Target, an N-acetyltransferase domain-containing protein from Acetatifactor: MTLCSSDRLTVRRMKLSDLDELYSLISNPEVMRYIEPPYSHAHTEKFLREAGLSEPPLIYAVDKKEGLQNNACTVSAESRFIGYVIYHSYNQDGIEIGWLLKPEEWHKGYAGELTGMLLDMAAGSAAYAVIECSPQQEITRRIALKSGFVYSGMTDGCEVFVKRFDGI

Starting design, a 71-residue minibinder: GRTPASDRLARAIRGRIQSLKRRTRSQFQRMLLPRANSELLAIVADDRAPDHLERLQAHARAFARLVRSNF

The binder met the target mainly through its second helix. Binder Phe28 and Met31 lay against a largely nonpolar patch that included target Phe47, Ala51, Ile59 and Ile86. Further along, the helix passed the target's His88, Tyr90, Asn91 and Gln92. Target Glu36, Glu50 and Glu132 supplied acidic partners. Every structure and binding outcome here was computed, and none was measured.

## Design 1: F28Q

F28Q made a poorer predicted binder than the starting design. Phe28, on helix 2, had rested against target Lys46, Phe47, Glu50 and Ala51. With glutamine, the binder could not be placed reliably, so a polar amide was probably a poor substitute for the ring.

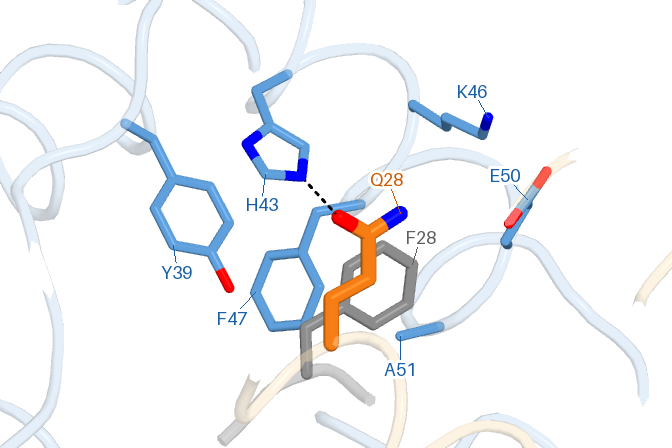
F28Q near target Lys46, Phe47, Glu50 and Ala51, with the old side chain gray, the new one orange and target residues blue. Throughout, dashed lines are the polar contacts of just the one model drawn; the text follows the consensus of the predictions, so the two can differ.

## Design 2: R25M

With R25M, the modelled interaction got weaker. Arg25, in the loop before helix 2, had no consistent partner on the target, yet the methionine variant gave no dependable bound structure. Losing positive charge near an acidic surface may have mattered, but no contact demonstrated this.

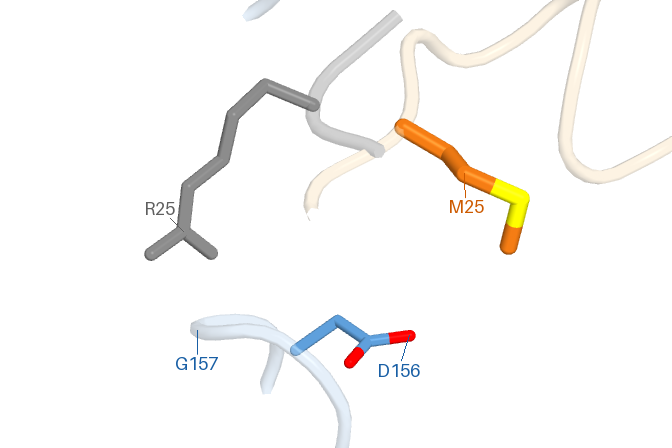
R25M beside target Asp156 and Gly157.

## Design 3: P4E+P34R

P4E+P34R came out ahead in the prediction and became the current lead. Position 4, on helix 1, made no regular target contact as either residue. On helix 2, Arg34 kept the proline's packing against target His88 and Tyr90 and added salt bridges to Glu96 and Glu132. Binder Arg35 also gained a hydrogen bond to the target's Glu50 backbone.

Arginine suited these acidic neighbors, and removing a proline may have steadied the helix. Neither substitution was tested alone, however, so the gain belonged to the pair.

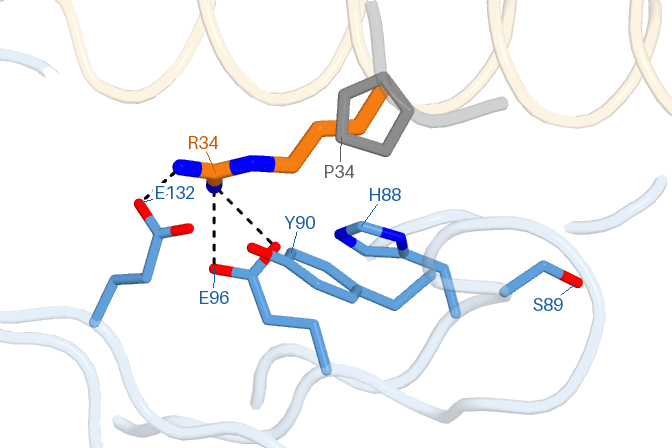
P34R among target His88, Tyr90, Glu96 and Glu132.

## Design 4: N37L

N37L was computed to be favorable and was carried forward. Asn37, on helix 2, had hydrogen-bonded to target Asn91, which leucine only grazed. Elsewhere, binder Arg30 gained a hydrogen bond to the backbone of target Asp156. Leucine favors helices more than asparagine does, so the benefit may have been indirect.

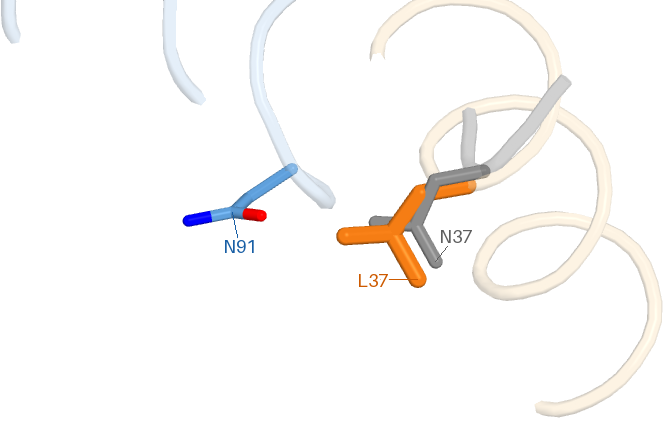
N37L next to target Asn91.

## Design 5: M31F

M31F was predicted to bind far worse than the current lead. Met31, on helix 2, had fitted among target Phe47, Leu58, Ile59 and Ile86. Phenylalanine kept these contacts except the one with Leu58. That modest change did not account for the size of the drop, but a rigid ring may have fitted badly where a flexible chain could adapt.

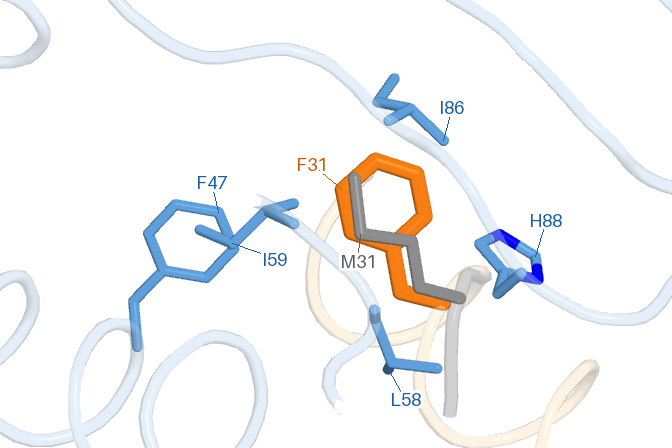
M31F against target Phe47, Leu58, Ile59 and Ile86.

## Design 6: L41N

The prediction put L41N behind the current lead. Leu41, late in helix 2, had leaned on target Asn91 and Gln92, whereas asparagine held no lasting contact. Binder Arg30 also lost its bond to target Asp156. Although both neighbors were polar, leucine's nonpolar surface apparently served better than an amide.

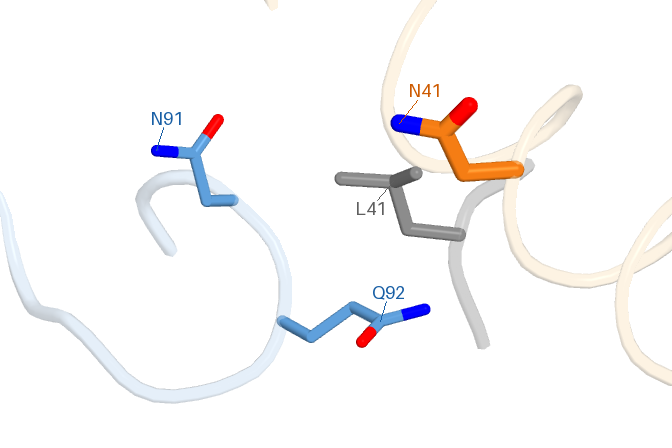
L41N by target Asn91 and Gln92.

## Design 7: N70H

N70H left predicted binding about the same and was not kept. Asn70, near the end of helix 3, had hydrogen-bonded to target Glu50. Histidine preserved that bond and added packing against Lys46, with no evident benefit.

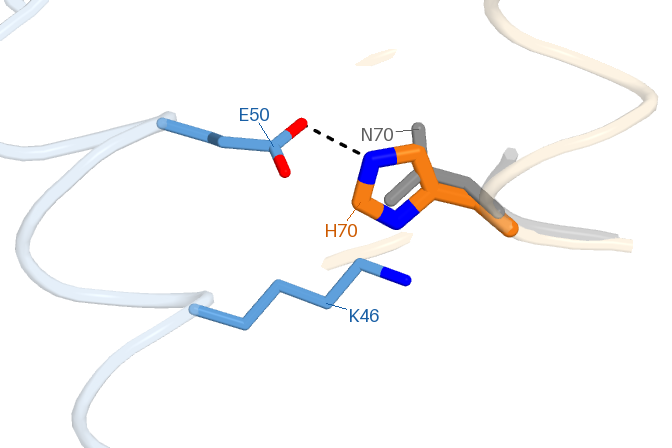
N70H facing target Lys46 and Glu50.

## Design 8: F28Y

F28Y was computed to be strongly unfavorable. Tyrosine retained the phenylalanine's contacts with target Phe47, Glu50 and Ala51 and formed a hydrogen bond to Glu50, but it lost His43 and Lys46. The added hydroxyl probably disturbed the seating of the ring by more than a new bond could repay.

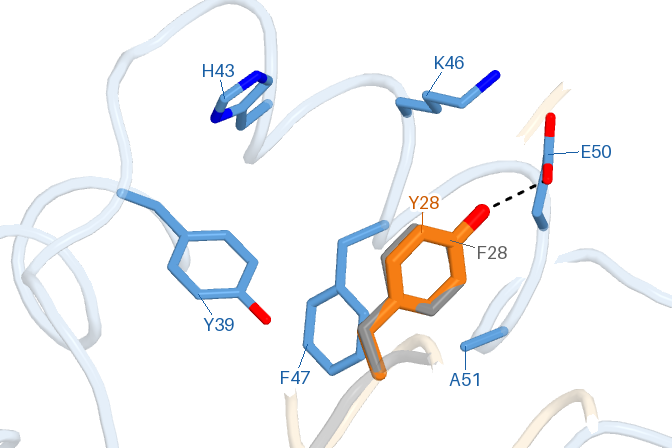
F28Y among target His43, Lys46, Phe47, Glu50 and Ala51.

## Design 9: N70Q

N70Q gave a poorer predicted binder. The longer amide packed against target Lys46 and Glu50 and bonded to the Lys46 backbone, but gave up asparagine's hydrogen bond to Glu50. Binder Arg34 exchanged packing on target His88 for Glu132, and binder Leu41 lost target Gln92. Since histidine had kept the Glu50 bond and been tolerated, that bond may have been the important difference.

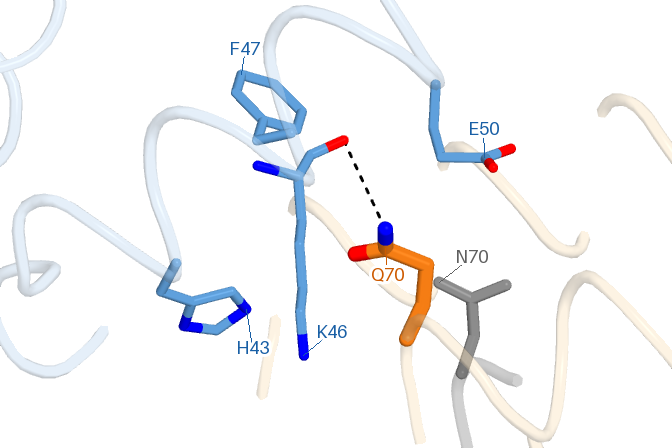
N70Q near target Lys46 and Glu50.

## Design 10: Q27E

Q27E weakened the modelled interaction. At the start of helix 2, glutamate packed on target Ile35 and made a backbone hydrogen bond to Glu36, just as glutamine had. Farther away, binder Arg30 lost its bond to target Asp156, and binder Leu41 lost target Gln92. Repulsion from the target's Glu36 and Glu96 was a plausible cause.

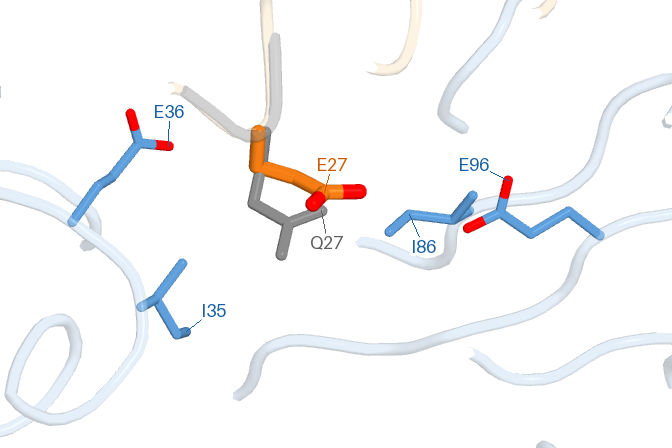
Q27E with target Ile35, Glu36, Ile86 and Glu96.

## Design 11: S38Q

S38Q was predicted to bind worse. Ser38, on helix 2, had hydrogen-bonded to the backbone of target Asn91. Glutamine kept that bond, added one to the Gln92 backbone and packed against Ser89 and Asn91, while binder Leu41 lost contact with Asn91. The richer set of local contacts left the decline unexplained.

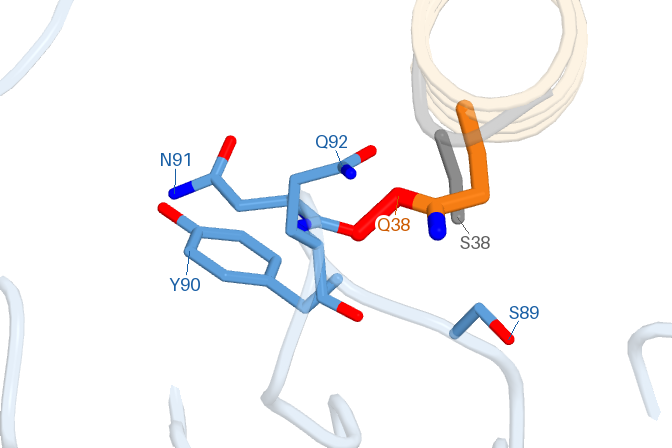
S38Q along target Ser89, Asn91 and Gln92.

## Design 12: R22V

R22V made no appreciable difference to the prediction, and the current lead stayed. Arg22, on helix 1, had touched target Asp156, while valine found no regular partner. That contact appeared dispensable.

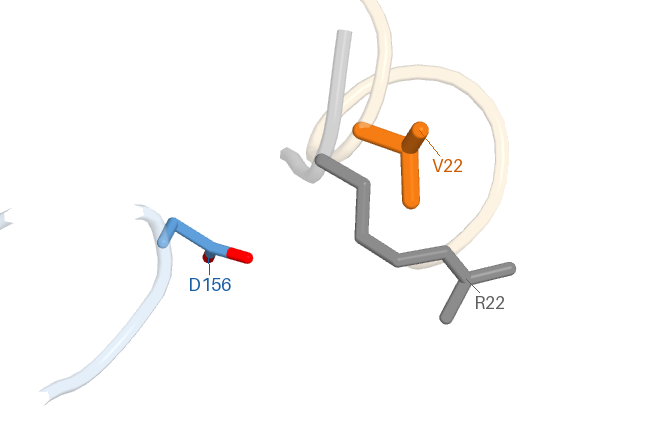
R22V near target Asp156.

## Design 13: S38E

S38E came out about level in the prediction and was not adopted. Glutamate kept serine's bond to the target's Asn91 backbone, added one to the Gln92 backbone and packed against Ser89, Tyr90 and Asn91.

Elsewhere, binder Phe28 reached target Tyr39, and binder Arg34 bonded to Asn91 but stopped packing on Glu96. The binder's Arg30 and Met31 lost target Asp156 and Leu58, respectively. Gains and losses may have cancelled. Glutamate and glutamine are similar in size, so bulk alone could not explain the S38Q result.

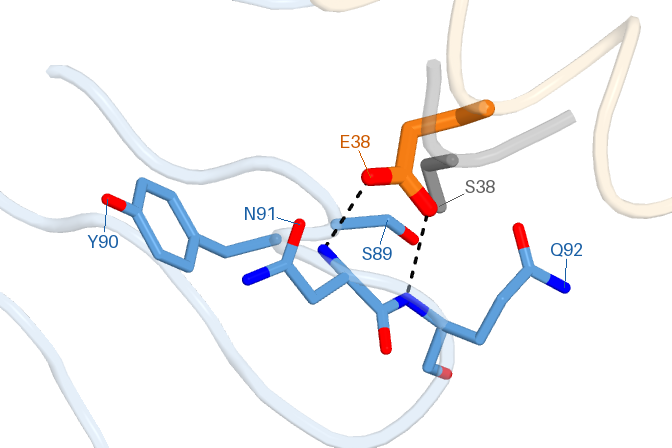
S38E along target Ser89, Tyr90, Asn91 and Gln92.

## Design 14: K21L

K21L produced a better predicted binder, which became the current lead. Lysine and leucine at this helix 1 position both only brushed target Asp156, and the changes lay elsewhere. Binder Arg30 traded its backbone bond with Asp156 for a salt bridge, and binder Phe28 reached target Tyr39. Binder Arg34 left target Glu96 and hydrogen-bonded to Tyr90. Leucine may have subtly altered how the helices sat on the target.

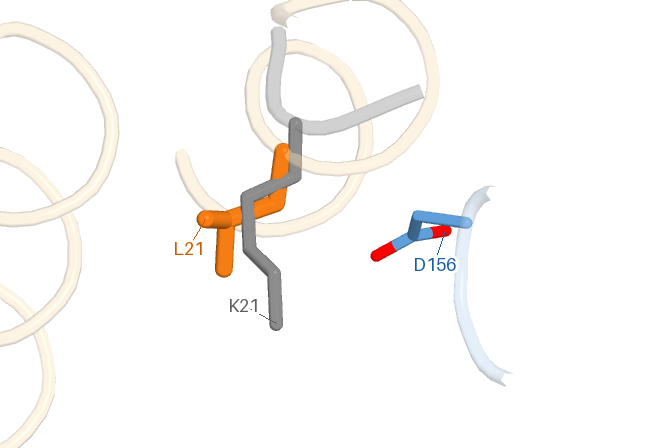
K21L beside target Asp156.

## Design 15: F28Y

F28Y, tried again on the current lead, was predicted to bind worse. This time tyrosine kept target His43, Lys46, Phe47 and Glu50 but lost Tyr39 and Ala51. Binder Gln27 gained a hydrogen bond to target Tyr84. In both backgrounds the hydroxylated ring touched less of the site, suggesting a poorer fit.

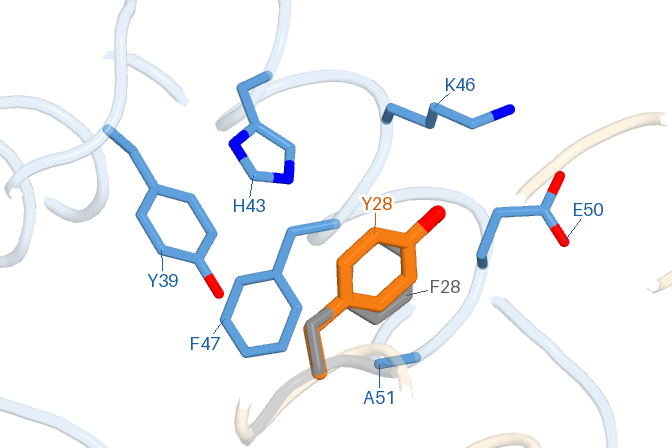
F28Y among target Tyr39, His43, Lys46, Phe47, Glu50 and Ala51.

## Design 16: R35Q

With R35Q, the modelled interaction was essentially unchanged, and arginine was retained. Arg35, on helix 2, had hydrogen-bonded to target Ser54 and the backbones of Glu50 and Pro56, and packed on Pro56 and Leu58. Glutamine kept only Leu58, while binder Met31 gained target His88. Arginine's bonds may have been worth little more than the bonds to water they replaced.

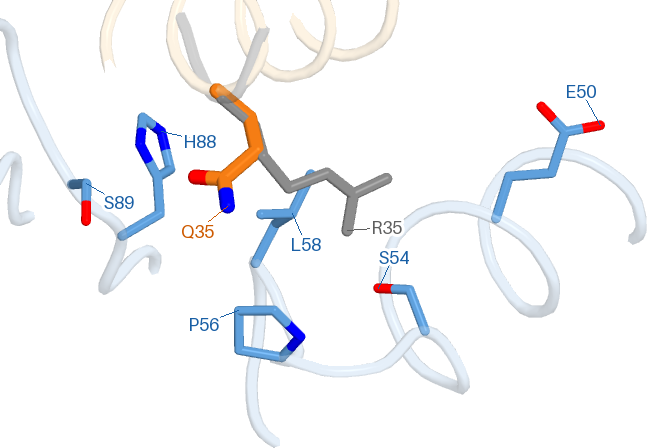
R35Q near target Glu50, Ser54, Pro56 and Leu58.

## Design 17: L32R

L32R came out behind in the prediction. Leu32, on helix 2, had made only glancing contact with target Glu50 and Leu58. Arginine formed a salt bridge with Glu50 but sat close to the target's positively charged Lys46. Binder Asn70 also switched its hydrogen bond from Glu50 to Lys46. Repulsion and competition for Glu50 probably outweighed the new ion pair.

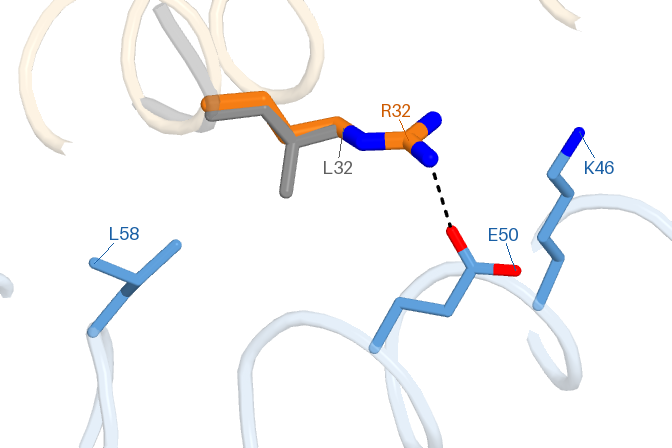
L32R with target Lys46, Glu50 and Leu58.

## Design 18: F28A+N70T

F28A+N70T was computed to be unfavorable. Of the phenylalanine's target partners, alanine kept only Phe47. Thr70 lost the hydrogen bond to target Glu50 and merely skimmed it and Lys46. New contacts from binder Gln27 to target Tyr84 and from binder Leu32 to Glu50 evidently did not compensate. Either substitution, or both, could have caused the decline.

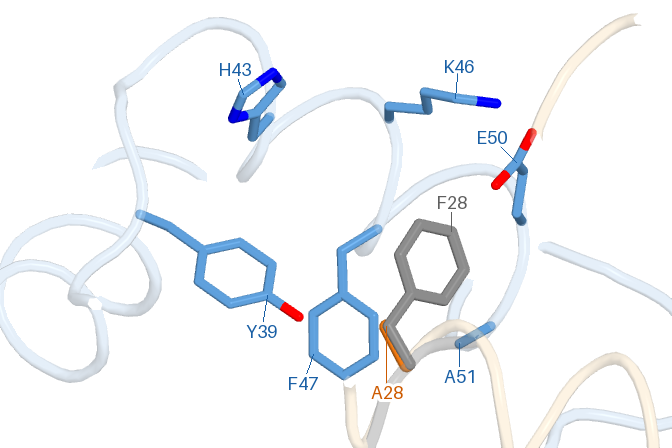
F28A facing target Tyr39, His43, Lys46, Phe47, Glu50 and Ala51.

## The final design and what the target wanted

Design 14, carrying P4E+K21L+P34R+N37L, was the best overall. It was predicted to bind far better than the starting design, with a confidently modelled interface.

Final sequence: GRTEASDRLARAIRGRIQSLLRRTRSQFQRMLLRRALSELLAIVADDRAPDHLERLQAHARAFARLVRSNF

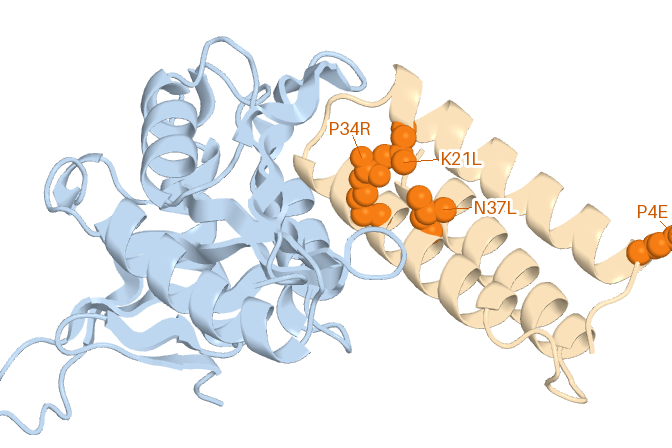
The final complex, with the target pale blue, the binder pale orange and side chains that differ from the start as orange spheres.

The predictions favored a nonpolar core on helix 2: phenylalanine at binder position 28 against the surface around target Phe47, and flexible methionine at 31 against Phe47, Leu58, Ile59 and Ile86. Leucine at 41 suited target Asn91 and Gln92.

Around that core, the favored binder presented arginines to the target's acidic side. Arg30 paired with target Glu132 and Asp156, Arg34 (introduced together with Glu4) paired with Glu132, and Arg25 bonded to the Asp156 backbone in the final model. Position 70 did best with asparagine or histidine bonded to target Glu50, and position 38 with serine or glutamate. Leucines at 21 and 37 helped despite minimal target contact, while positions 22 and 35 each tolerated losing arginine.

The predictions argued against tyrosine or glutamine at 28, phenylalanine at 31, methionine at 25, glutamate at 27, arginine at 32, asparagine at 41, and glutamine at 38 or 70. Extra hydrogen bonds or salt bridges did not by themselves improve predicted binding, particularly when existing contacts were lost in exchange.